# Reading a nanobody interface on YlbF, mutation by mutation

The surface covered by this nanobody was a helical face of YlbF, a Clostridiaceae cell fate regulator of the YheA/YmcA/DUF963 family. It ran from an aromatic patch, across aliphatic side chains, to a charged edge.

Target sequence: MKYIDIANELGREMSNSKEYIRLCEAEKNFKRDKEASELISKFKEKQKKLNLASQSNENINIIGNRAELSKLFTEIEENDIISELNTALKEFLIIKEKIYNEIEAYIKIKDEILSFNNNCGCSKGCGGCKK

Starting nanobody: QVQLQESGGGLVQAGGSLRLSCTASGRTSNLLSYGWFRQAPGKEREFVATVSISFGFTDYADSVKGRFTISRDNAKNTVYLQMNSLKPEDTAVYYCAAALGFIVSRRDDYDYWGQGTQVTVSS

Numbering is sequential along each chain, without an antibody scheme. All structures and outcomes were computed, and none was tested experimentally.

Initially, the binder's Phe55 and Phe57 in CDR2 covered target Phe43 and Phe73. In CDR3, Phe102 lay against target Ile82, Leu85, Asn86 and Leu89, while Arg27 in CDR1 paired with target Glu97 and Glu104. Each trial mutated the best design so far, called the reference.

## Trial 1: I103G

The I103G variant was predicted to reduce binding. In CDR3, Ile103 had rested against target Glu77 and Asn86, with a backbone hydrogen bond to the latter. Glycine gave no reliable pose, perhaps because it removed that packing and loosened the loop.

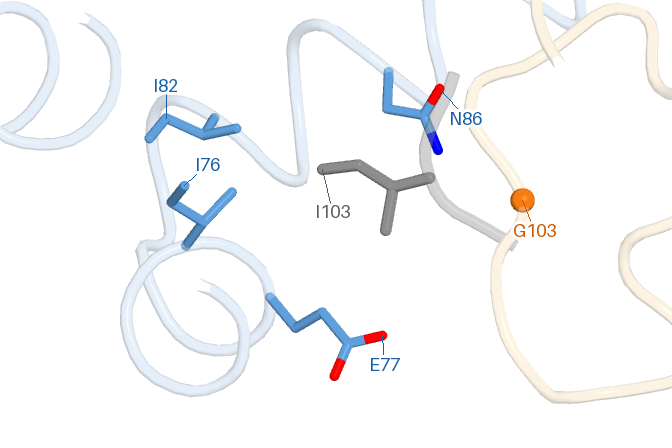
I103G near target Glu77 and Asn86, with the old side chain gray, the new one orange and target residues blue. Throughout, dashed lines are the polar contacts of just the one model drawn; a bond that most other predictions lack is treated as absent in the text.

## Trial 2: I103L

I103L was flagged as a predicted affinity gain. Leucine kept isoleucine's contacts and added target Ile82. Branching farther from the backbone may have helped it reach this hydrophobic neighbor. The variant became the reference.

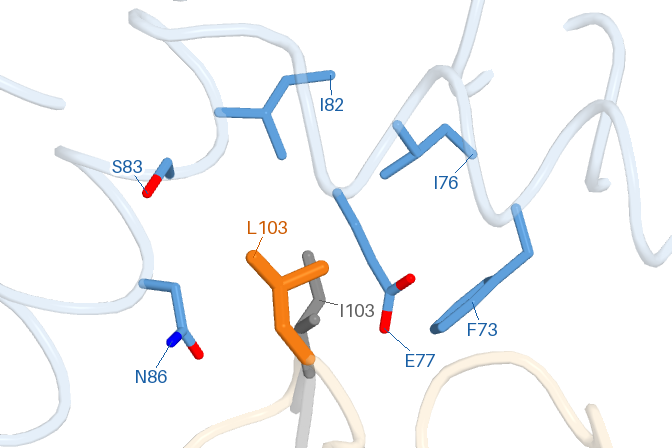
I103L beside target Glu77, Ile82 and Asn86.

## Trial 3: G56E/L103P

For G56E/L103P, the computed binding verdict was strongly unfavorable. Gly56 in CDR2 had grazed target Gln47, while Leu103 had hydrogen-bonded through its backbone to target Asn86. The variant could not be placed with confidence. Proline lacks an amide hydrogen and restricts the backbone, making it a plausible cause, although the mutations were not separated.

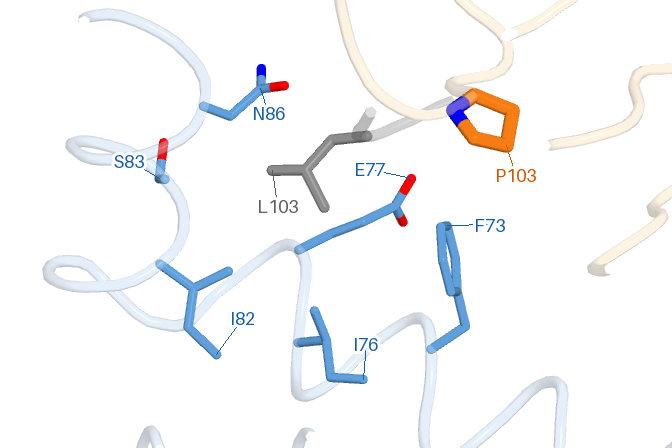
L103P near target Ile82 and Asn86, with the variant laid onto the earlier design's pose.

## Trial 4: G101F

There was reason to expect much weaker binding from G101F. Gly101 in CDR3 had made only glancing contact with target Asn86 and Lys90, and phenylalanine left no dependable pose. The ring probably needed more room than this position offered.

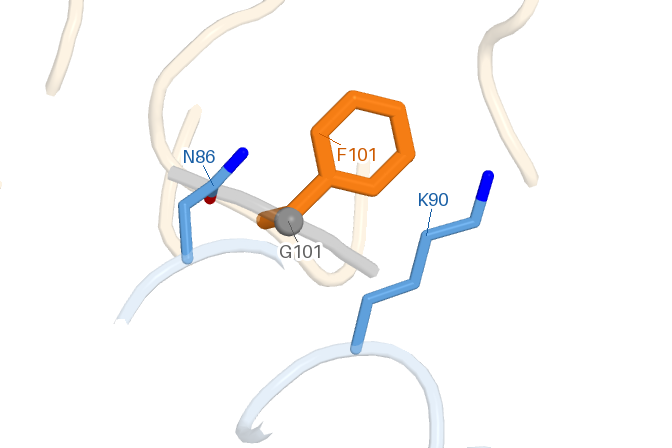
G101F beside target Asn86 and Lys90.

## Trial 5: F57Y/L100Y

Relative to the reference, F57Y/L100Y strengthened the predicted interaction. The binder's Tyr57 retained target Phe43 and Phe73 and also touched Leu69 and Ser70. Its Tyr100 extended leucine's contacts with target Leu93 and Ile94 to Lys90 and Glu97. A broad ring with a polar tip plausibly suited hydrophobic residues bordered by charges. Both mutations were carried forward.

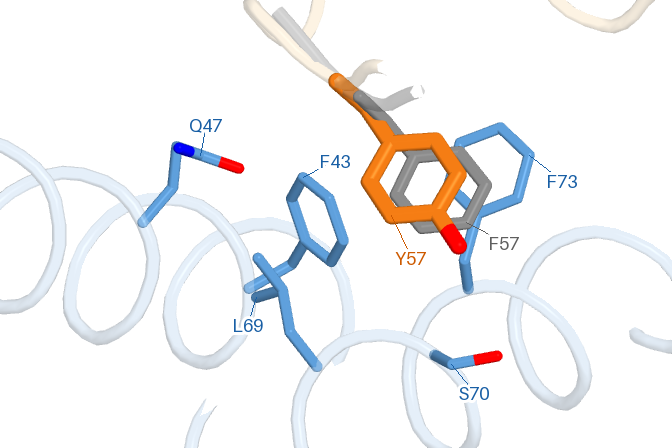
F57Y among target Phe43, Leu69, Ser70 and Phe73.

## Trial 6: Y57F

Reverting with Y57F did essentially nothing to predicted binding. Phenylalanine traded target Leu69 and Ser70 for Ile40 and Ile76, while the binder's Phe55 lost packing and its Leu32 and Thr58 gained contacts. The hydroxyl seemed dispensable, pointing to L100Y as the main source of the previous gain. The reference kept Tyr57.

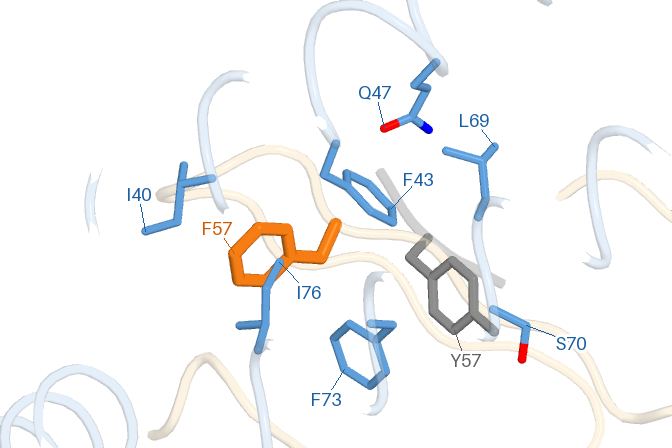
Y57F near target Ile40, Phe43, Phe73 and Ile76.

## Trial 7: G56D

G56D registered as a predicted gain in affinity. Where glycine had brushed target Gln47, Asp56 formed a backbone hydrogen bond, although the binder's Tyr57 lost contact with target Ser70. Aspartate may have helped by steadying the loop, since its charge had no evident partner. It joined the reference.

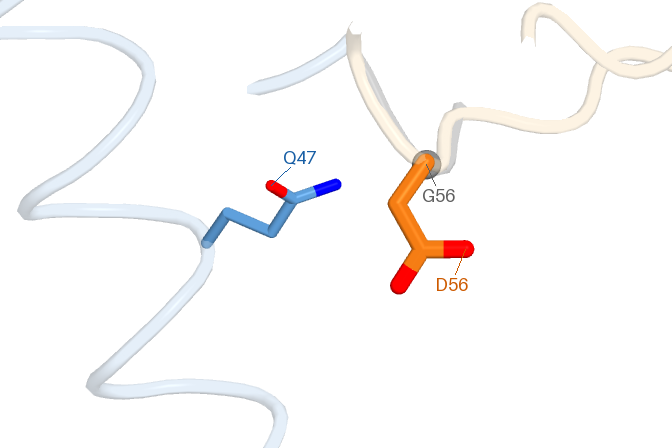
G56D beside target Gln47.

## Trial 8: N30D/G101A

The modelled verdict on N30D/G101A was favorable. In CDR1, Asp30 preserved asparagine's contact with target Leu93 and added a salt bridge to Lys96. Ala101 set its methyl group against target Lys90, and the binder's Leu32 and Leu103 picked up target Leu89 and Ile76, respectively. Charge pairing and closer packing could each have contributed, and both mutations were kept.

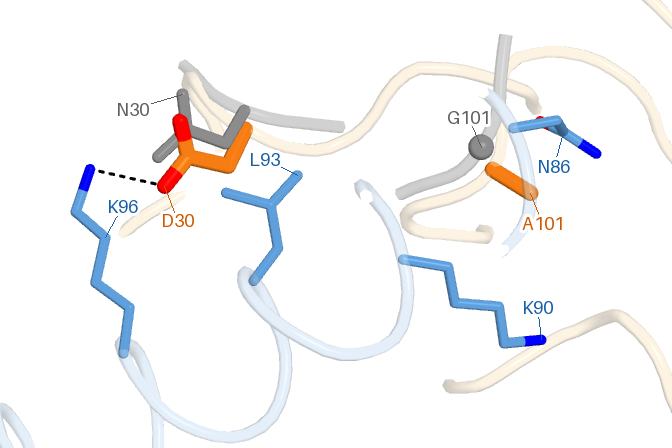
N30D/G101A with target Asn86, Lys90, Leu93 and Lys96.

## Trial 9: D108E

D108E was expected to make binding neither stronger nor weaker. Asp108 in CDR3 had hardly reached target Lys90, and the longer glutamate found no lasting partner. The position appeared peripheral, and the reference stood.

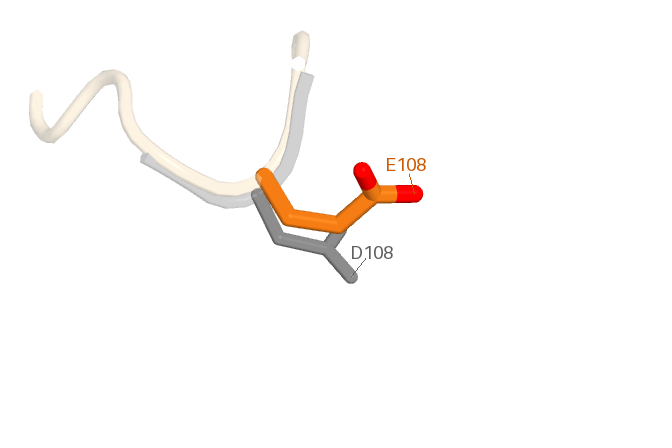
D108E, with no target residue close enough to be drawn.

## Trial 10: Y100R/A101M

Against the reference, Y100R/A101M made the predicted interaction far weaker. Arg100 formed a salt bridge with target Glu97 but gave up tyrosine's contact with Lys90, while Met101 reached target Asn86 as well as Lys90. The binder's Tyr112 gained a hydrogen bond, but Arg27 lost its own bridge to target Glu97, and Phe55 and Asp109 lost backbone hydrogen bonds. Competing arginines or crowding by methionine could have been responsible.

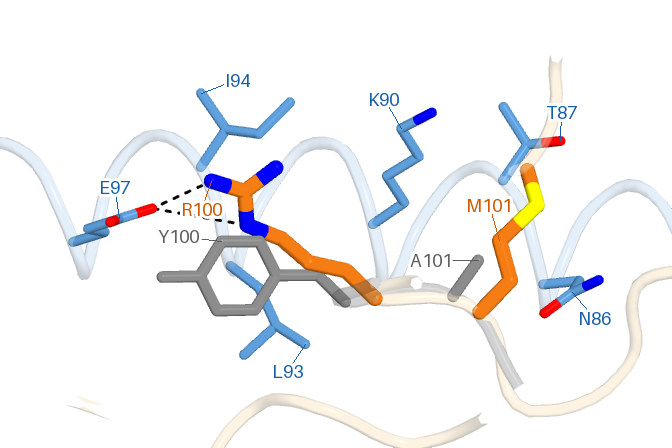
Y100R/A101M near target Asn86, Lys90 and Glu97.

## Trial 11: R27Y

The R27Y variant lowered predicted binding. Arginine had bridged to target Glu97 and Glu104 and hydrogen-bonded to Asn101. Tyrosine lay against target Lys96, Glu97 and Tyr100, with a hydrogen bond to Lys96. The binder's Val2 and Tyr112 gained hydrogen bonds to target Glu97 while its Asp109 lost one to Lys90. These neutral contacts apparently could not replace a positive charge.

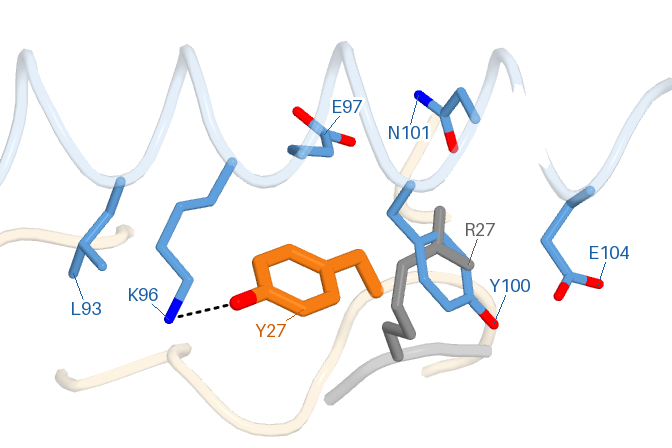
R27Y among target Lys96, Glu97, Tyr100 and Glu104.

## Trial 12: L103I

L103I was flagged as making little predicted difference to affinity. Isoleucine kept target Glu77 and the backbone bond to Asn86, but lost packing against Phe73, Ile76 and Asn86. The contacts did not explain the tie, and leucine's earlier advantage may have depended on the surrounding sequence. Leu103 stayed.

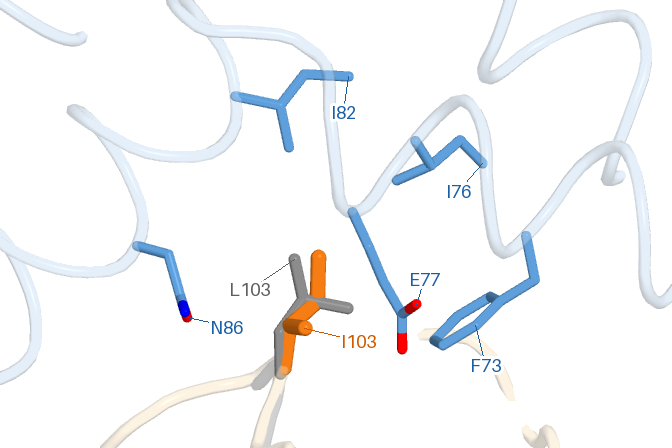
L103I near target Phe73, Ile76, Glu77 and Asn86.

## Trial 13: Y100D/Y110E

For Y100D/Y110E, the predicted verdict was heavily unfavorable. The binder's Tyr100 had covered target Lys90, Leu93, Ile94 and Glu97, whereas its Tyr110 had only skimmed Lys90. No trustworthy pose emerged. Replacing a ring with a short acid beside hydrophobic residues and a glutamate seemed the likelier cause, though Y110E could have contributed.

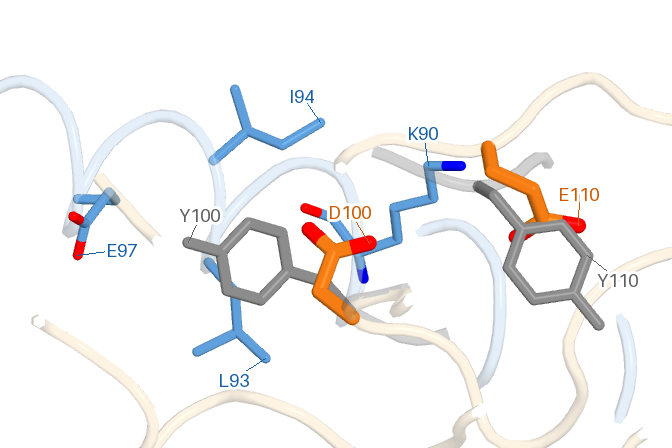
Y100D/Y110E near target Lys90, Leu93, Ile94 and Glu97, with the variant laid onto the earlier design's pose.

## Trial 14: D111Q

There was reason to expect roughly unchanged binding from D111Q. In CDR3, glutamine exchanged aspartate's salt bridge to target Lys90 for contact with Ile94, while the binder's Leu32 and Asp109 also lost contacts. The bridge seemed replaceable, but the reference retained Asp111.

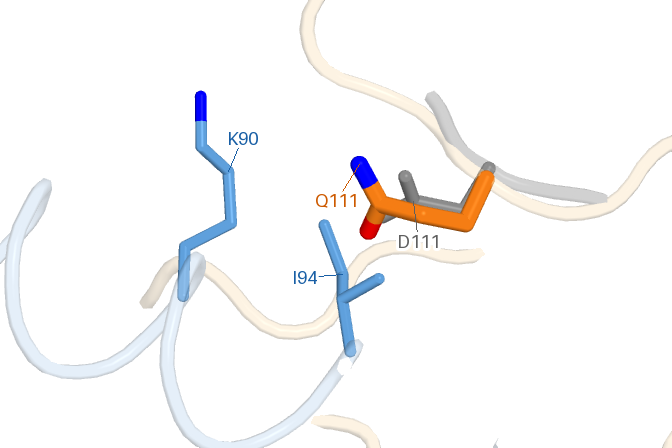
D111Q beside target Lys90 and Ile94.

## Trial 15: Y57N/Y112G

Compared with the reference, Y57N/Y112G greatly weakened the modelled interaction. Asn57 still touched target Phe43 and Phe73 but lost Leu69, and Gly112 lost tyrosine's faint contact with target Glu97. A small amide may have covered the aromatic patch poorly, or glycine may have destabilized the base of CDR3.

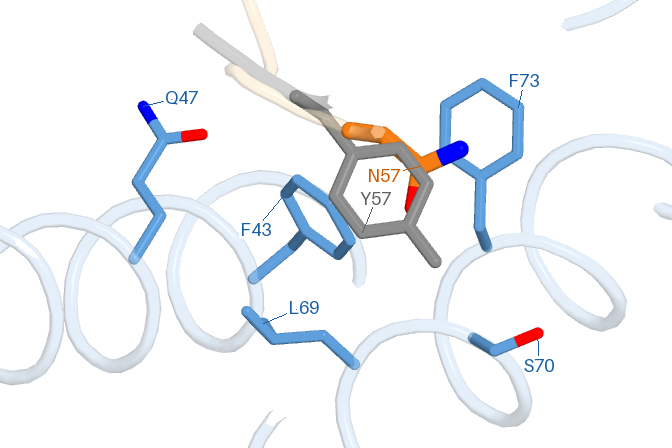
Y57N near target Phe43, Leu69 and Phe73.

## Trial 16: R27G/Y100H

The R27G/Y100H variant reduced predicted binding. Gly27 gave up arginine's salt bridges and hydrogen bond, while His100 kept target Lys90, Leu93 and Ile94 but lost Glu97. New contacts from the binder's Gln1 and Thr28 apparently did not compensate. The decline echoed R27Y, although histidine may have shared the blame.

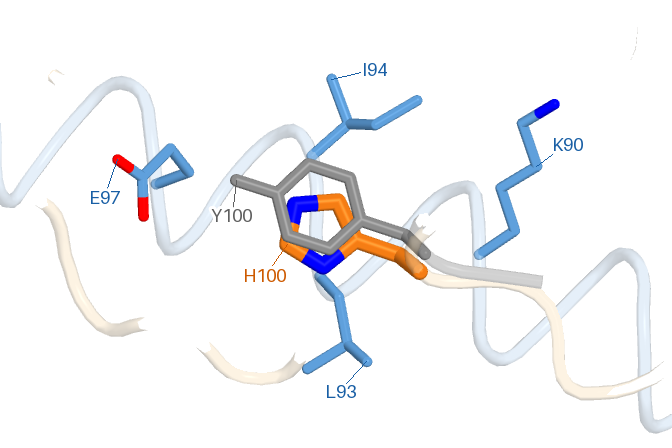
Y100H beside target Lys90, Leu93, Ile94 and Glu97.

## What this target wants from a binder

The best design came from trial 8 and carried N30D/G56D/F57Y/L100Y/G101A/I103L. Its interface was modelled with confidence, and its predicted binding was far better than the starting nanobody's.

Final nanobody: QVQLQESGGGLVQAGGSLRLSCTASGRTSDLLSYGWFRQAPGKEREFVATVSISFDYTDYADSVKGRFTISRDNAKNTVYLQMNSLKPEDTAVYYCAAAYAFLVSRRDDYDYWGQGTQVTVSS

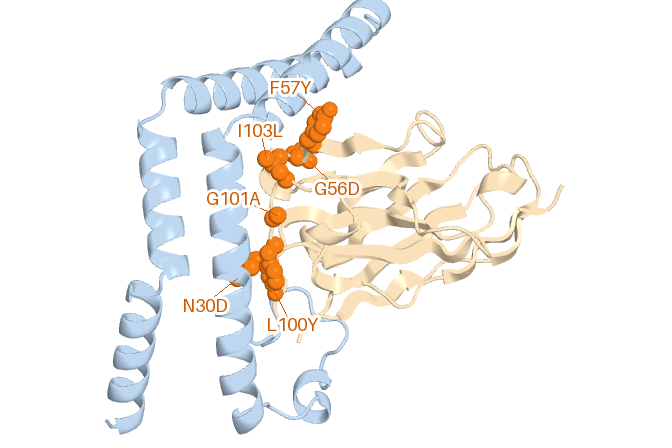
The final complex, with the target pale blue, the binder pale orange and side chains that differ from the start as orange spheres.

The predictions favored a hydrophobic center with matching charges at its edge. In CDR3, that meant tyrosine at 100 over target Leu93 and Ile94, a small residue at 101, and leucine or isoleucine at 103 with its backbone bonded to target Asn86. In CDR2, they favored aspartate at 56 and either tyrosine or phenylalanine at 57 over target Phe43 and Phe73. The binder's Phe55 and Phe102 packed extensively but were never varied.

In CDR1, the models preferred arginine at 27, facing target Glu97 and Glu104, and the best design paired Asp30 with target Lys96. Binder positions 108 and 111 tolerated the changes tried.

The predictions argued against glycine at 103, a bulky ring at 101 and removing the charge at 27. Proline at 103, charged residues at 100 and asparagine at 57 also looked risky, though each was seen only alongside another mutation.